Engineer: The target is a RelE/ParE family toxin from a type II toxin-antitoxin system in Chitinophagaceae: MKVFSVLFTPEAKNDTLKARNWYERHNIGLARSFQECLDSKIESLKRNPLAASYLYKNLRSSKIKRFPYNIIYKVSGNQIQIIAIFHHSRNPREWKKRI

The starting design is a 92-residue minibinder: MSKVEKKVELAIKLLKKAVKKGRDSVFDIFLILNDVVSDMDYEEMKEFLRLFAKRVKESGFPPKVRKAIRTWIENNAKFRSPEFRKEIKRNM

Predicted complex (target, then binder):
Amino acid sequence: MKVFSVLFTPEAKNDTLKARNWYERHNIGLARSFQECLDSKIESLKRNPLAASYLYKNLRSSKIKRFPYNIIYKVSGNQIQIIAIFHHSRNPREWKKRI
Amino acid sequence: MSKVEKKVELAIKLLKKAVKKGRDSVFDIFLILNDVVSDMDYEEMKEFLRLFAKRVKESGFPPKVRKAIRTWIENNAKFRSPEFRKEIKRNM
Repeated sequence: MKVFSVLFTPEAKNDTLKARNWYERHNIGLARSFQECLDSKIESLKRNPLAASYLYKNLRSSKIKRFPYNIIYKVSGNQIQIIAIFHHSRNPREWKKRI
Repeated sequence: MSKVEKKVELAIKLLKKAVKKGRDSVFDIFLILNDVVSDMDYEEMKEFLRLFAKRVKESGFPPKVRKAIRTWIENNAKFRSPEFRKEIKRNM
């Protein structure tokens, strides 16, 4: 059985914190729901990291359920590297600069 | 009717239904709207925000609900150009 580890880049960690803080300022239940949906997607990716559509170069994108955010990631060996947690209204050029 | 236009009308319908049932908290409103736009890309989000702001202005939501919707719109437009943000504010 192949086991995938997950690593967030510093930028992706910051993306997550910014999103959580933004929802928390409006309602703590939204922040909790965002984190739960993100965690659920991460676990899904660990089971099948290649299910998501190819996005750009060697990067893939997967939608976070019920929130207008995507996980931008790449797979190298047994590692899933999270490059961005990215709002749908944000210009994709910004995460492309991270690679 | 375009995909984005259909989603705007769906958002209005769902919000009106939620308000009628007393499900009008910030939590309820944001989750409805987040879910409606969860499959949109960068350009679709821009068009959604533009059309939705106009439709909300026309829809007669209670002040509390309208404030929550405006907050959601502003937060989802914050990554856009200053010109677009001004346009959105004029239409709210």

How does it sit?

Analyst: All structures and binding effects here are computed, with no experimental measurement behind them. Binder helix 2 lays V26, F27, F30 and L31 against the target's W22 to L30 stretch, then N34, V37 and S38 along its R66 to P68 loop. Binder helices 3 and 4 meet target H87 to P92, and helix 4 also reaches target W22 and H26.

Engineer: What does Y42N do in binder helix 3?

Analyst: It brings a large predicted loss. The tyrosine lies along target S89, R90, N91 and P92, whereas the asparagine candidate cannot be placed reliably. A short amide probably cannot replace the ring's broad surface.

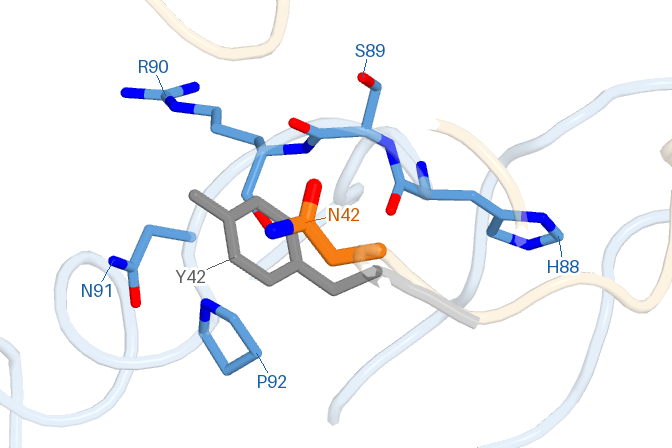
Y42N overlaid on the earlier pose, with the old side chain gray, the new one orange and target H88 to P92 blue. Dashes in these pictures mark polar contacts in a single prediction; some don't hold up in repeat predictions, and the text doesn't count them.

Engineer: And M40L, in the preceding loop?

Analyst: The predicted effect is neutral. Either residue hydrogen-bonds to target H88 through its backbone, which may explain why the swap matters little.

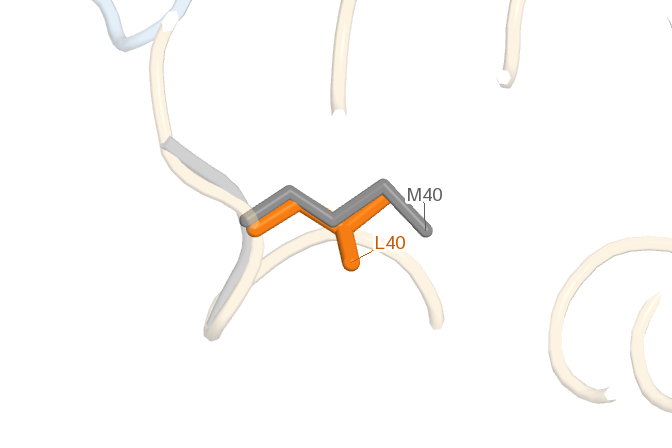
M40L, with no target residue near enough to draw.

Engineer: What about K78E in helix 4?

Analyst: Predicted binding is about the same. Lysine only grazes target W22, while glutamate rests against it. Binder N75 also gains packing against target H26 but loses its hydrogen bond to W22.

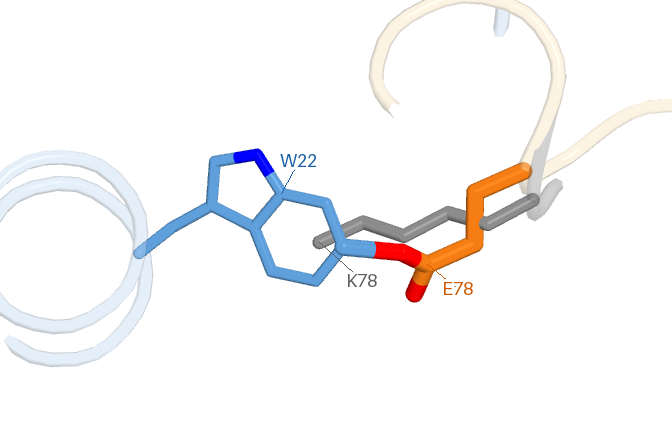
K78E beside target W22.

Engineer: And K78T?

Analyst: Again, no real change is predicted. Threonine makes no lasting target contact, suggesting that lysine's brush with W22 contributes little.

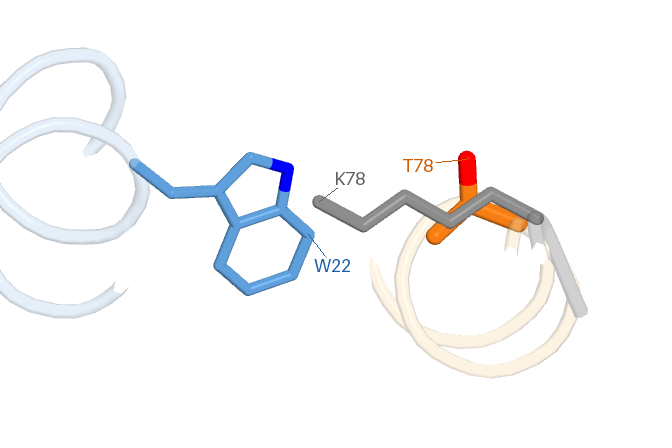
K78T with target W22.

Engineer: How does F30L fare in helix 2?

Analyst: Its predicted effect is negative. Phenylalanine spans target W22, H26 and L30, but leucine reaches only the target's L30. Binder T71 picks up W22 and H26, apparently without making up for the lost aromatic packing.

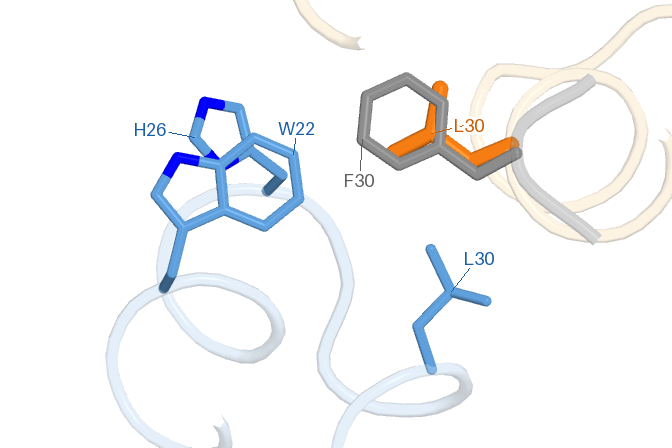
F30L among target W22, H26 and L30.

Engineer: What happens with K78M?

Analyst: It comes out level in the predictions. Methionine settles against target W22, and binder N75 makes the same trade as with glutamate. Charge and hydrophobicity both seem to matter little here.

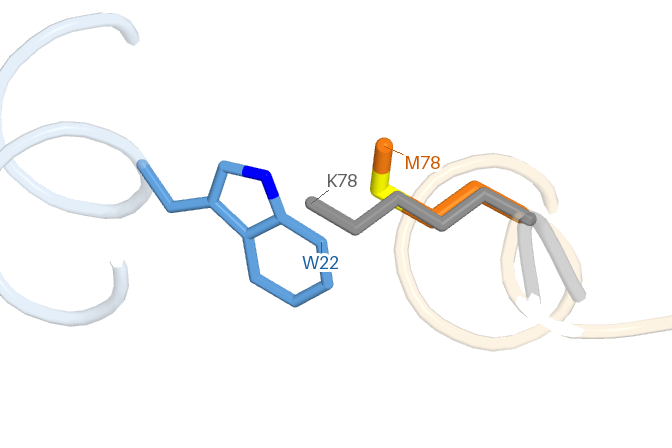
K78M next to target W22.

Engineer: And N34Y in helix 2?

Analyst: The predicted loss is large. Asparagine fits against target F67 and P68; with tyrosine, no dependable binding arrangement emerges. The ring may be too bulky for that space.

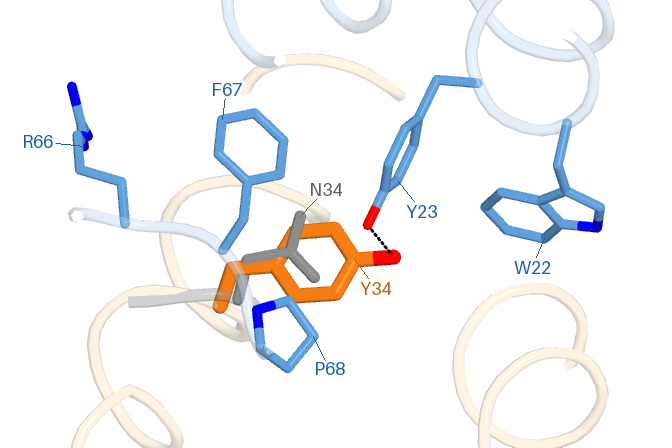
N34Y with target W22, Y23, R66, F67 and P68.

Engineer: Next door, what does D35N do?

Analyst: That mutation gives a predicted loss. Both side chains only skim target R66. Binder S38 loses its contact with that arginine, while binder T71 gains one with target H26. Removing a negative charge near R66 might matter, but the contacts do not establish a cause.

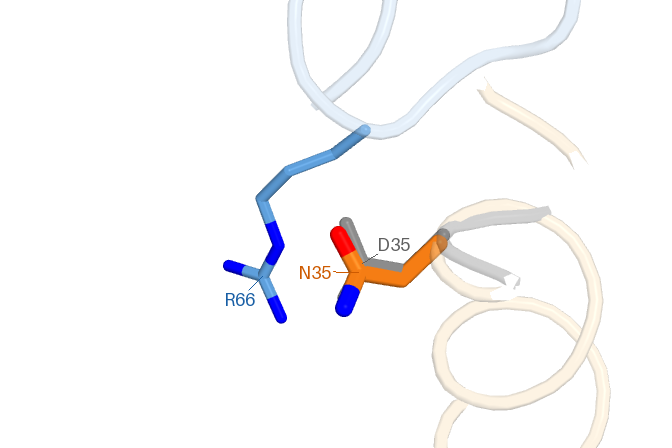
D35N near target R66.

Engineer: How about Y42L?

Analyst: The predicted effect is strongly negative. Where tyrosine covers target S89 to P92, leucine leaves the binder's placement uncertain. Taken with Y42N, this suggests that neither polarity nor hydrophobicity alone replaces the large aromatic side chain.

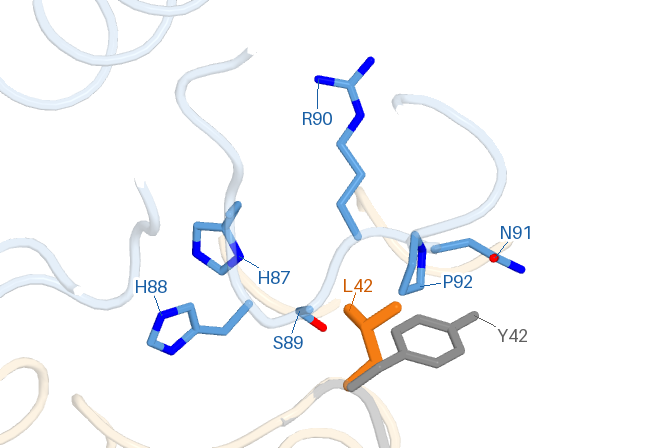
Y42L overlaid on the earlier pose, with target H87 to P92.

Engineer: And S38A, at the end of helix 2?

Analyst: Neither a gain nor a loss is predicted. Serine leans on target R66, whereas alanine only brushes target K63 and H88, and binder T71 gains contact with target H26. The hydroxyl looks dispensable.

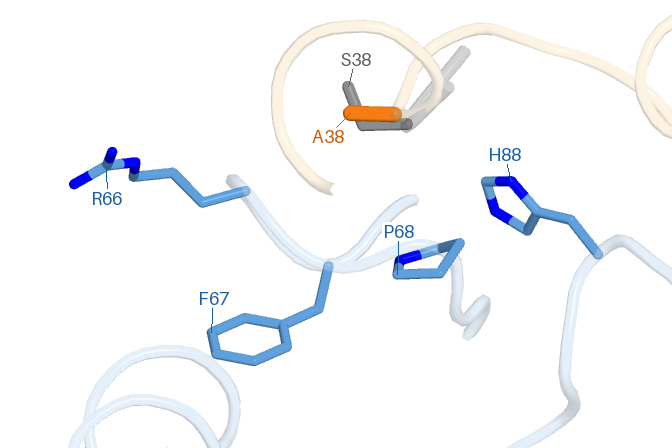
S38A with target R66, F67, P68 and H88.

Engineer: What does F27I do in the same helix?

Analyst: Predicted binding holds steady. Isoleucine keeps the contacts with target N27, G29 and L30, so a ring seems unnecessary. Nearby contacts reshuffle: binder F30 trades target H26 for Y23, binder N34 hydrogen-bonds to the target R66 backbone, and binder L31 and V37 release target L30 and P68, respectively. The starting design remains the running best.

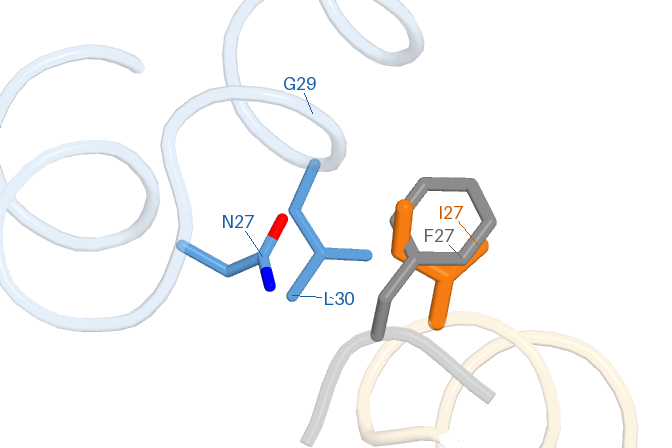
F27I beside target N27, G29 and L30.

Engineer: What about N75Y in helix 4?

Analyst: It gives a predicted gain and becomes the running best. Asparagine touches target W22 and hydrogen-bonds to it and H26. Tyrosine gives up those bonds, stays against W22, and reaches target H87 and Y69, hydrogen-bonding to the latter. Its longer aromatic side chain plausibly fills this ring-lined site better.

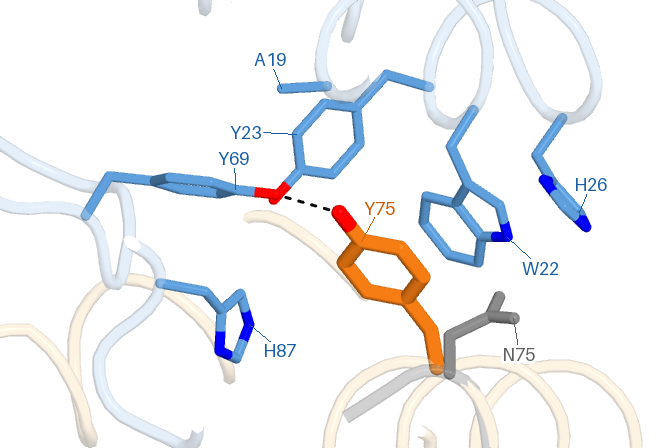
N75Y among target W22, Y23, H26, Y69 and H87.

Engineer: With that carried forward, what does F79L do?

Analyst: There is a large predicted gain, so this helix 4 mutation is kept too. Leucine meets target H87 and R90 just as phenylalanine does. Binder N34 gains a hydrogen bond to target Y23, and binder N76 gains one to target S89 while losing packing against H87. Binder Y75 loses its bond to target Y69, and binder L31 its contact with target L30. The smaller side chain may let its neighbours settle more favorably.

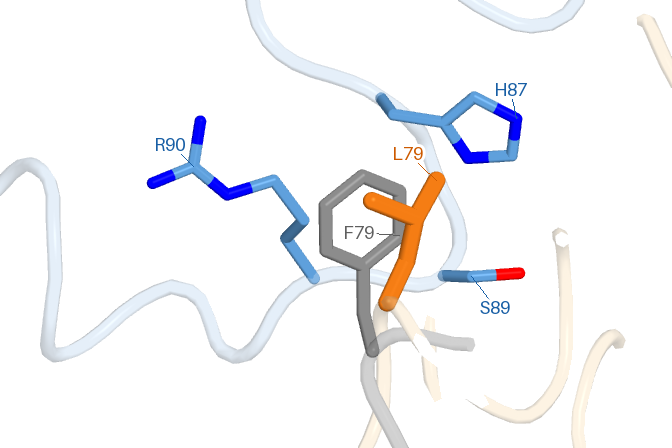
F79L with target H87, S89 and R90.

Engineer: On that double mutant, how does F27Y fare?

Analyst: The predicted effect is neutral. Tyrosine covers the same target N27, G29 and L30, and its hydroxyl adds no new contact.

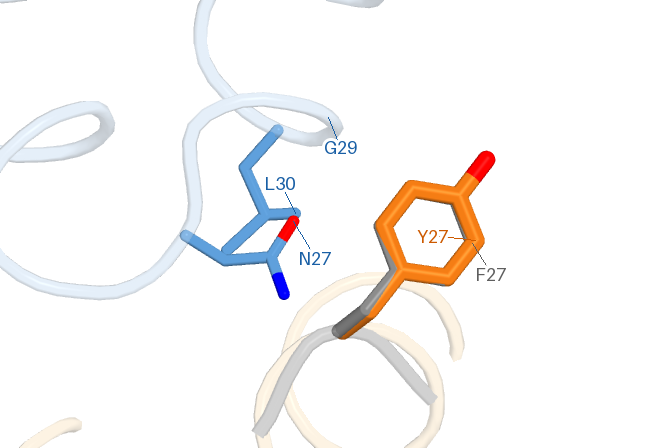
F27Y beside target N27, G29 and L30.

Engineer: And D35E?

Analyst: This candidate is predicted to match the running best. Glutamate keeps the charge and, despite its length, still only grazes target R66. Binder L31 regains contact with target L30, without evident benefit.

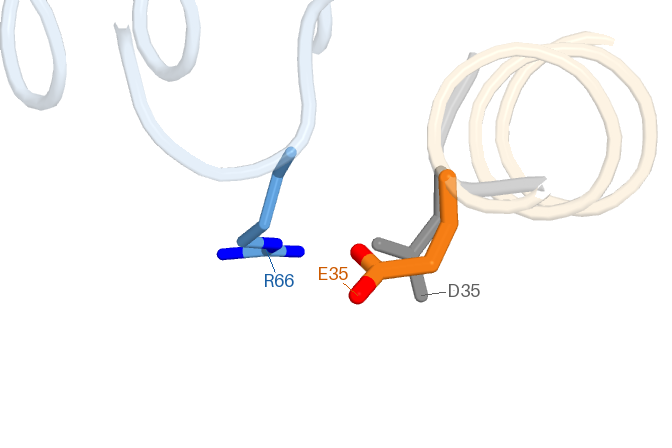
D35E near target R66.

Engineer: What about D35S?

Analyst: Predicted binding is essentially unchanged, and the contact with target R66 stays marginal. Serine removes the charge without penalty, so charge alone is a poor explanation for D35N, although that mutation is made on the starting design.

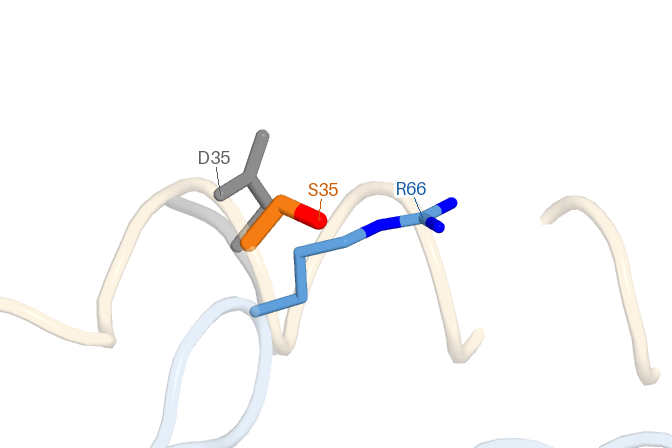
D35S with target R66.

Engineer: What does L31M do in helix 2?

Analyst: The predicted effect is positive, and it joins the running best. Leucine here contacts target R66 and F67; methionine holds both and also reaches target L30. Its longer, flexible chain probably bridges the target's helix and loop. Binder N76 gains a backbone hydrogen bond to target S89, while binder N34 loses its bond to target Y23.

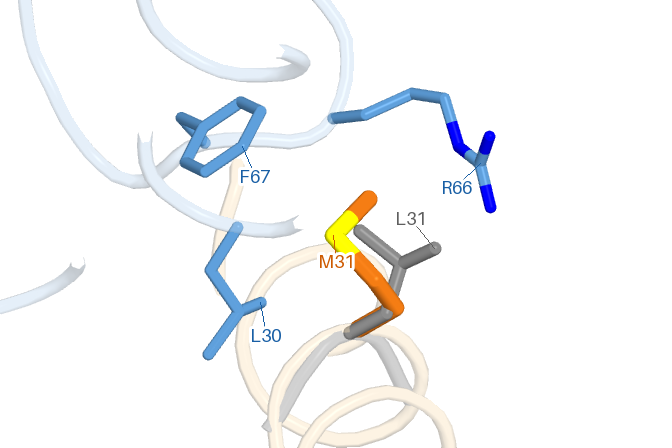
L31M among target L30, R66 and F67.

Engineer: Which design is best overall?

Analyst: The one combining L31M, N75Y and F79L, a large predicted gain over the start with a confidently modelled interface: MSKVEKKVELAIKLLKKAVKKGRDSVFDIFMILNDVVSDMDYEEMKEFLRLFAKRVKESGFPPKVRKAIRTWIEYNAKLRSPEFRKEIKRNM

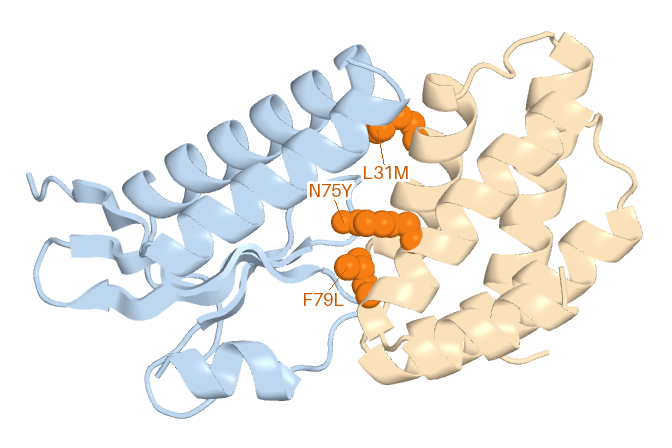
The final complex, with the target pale blue, the binder pale orange and the L31M, N75Y and F79L side chains as orange spheres.

Engineer: So what does this target want from a binder?

Analyst: The predictions favor aromatic rings at binder Y42, along target S89 to P92; at binder F30, across target W22, H26 and L30; and at binder Y75, against target W22. They prefer leucine to phenylalanine at binder 79, beside target H87 and R90, and flexible methionine at binder 31, between target L30 and F67. Compact binder N34 suits target F67 and P68. Binder N76 supplies hydrogen bonds to target H87 and S89, though no mutation tests their worth.

Binder positions 27, 38, 40 and 78 tolerate the substitutions tried, and position 35 accepts glutamate or serine. The predictions argue against asparagine at 35, leucine at 30 and, most strongly, a bulky ring at 34 or a smaller, nonaromatic side chain at 42.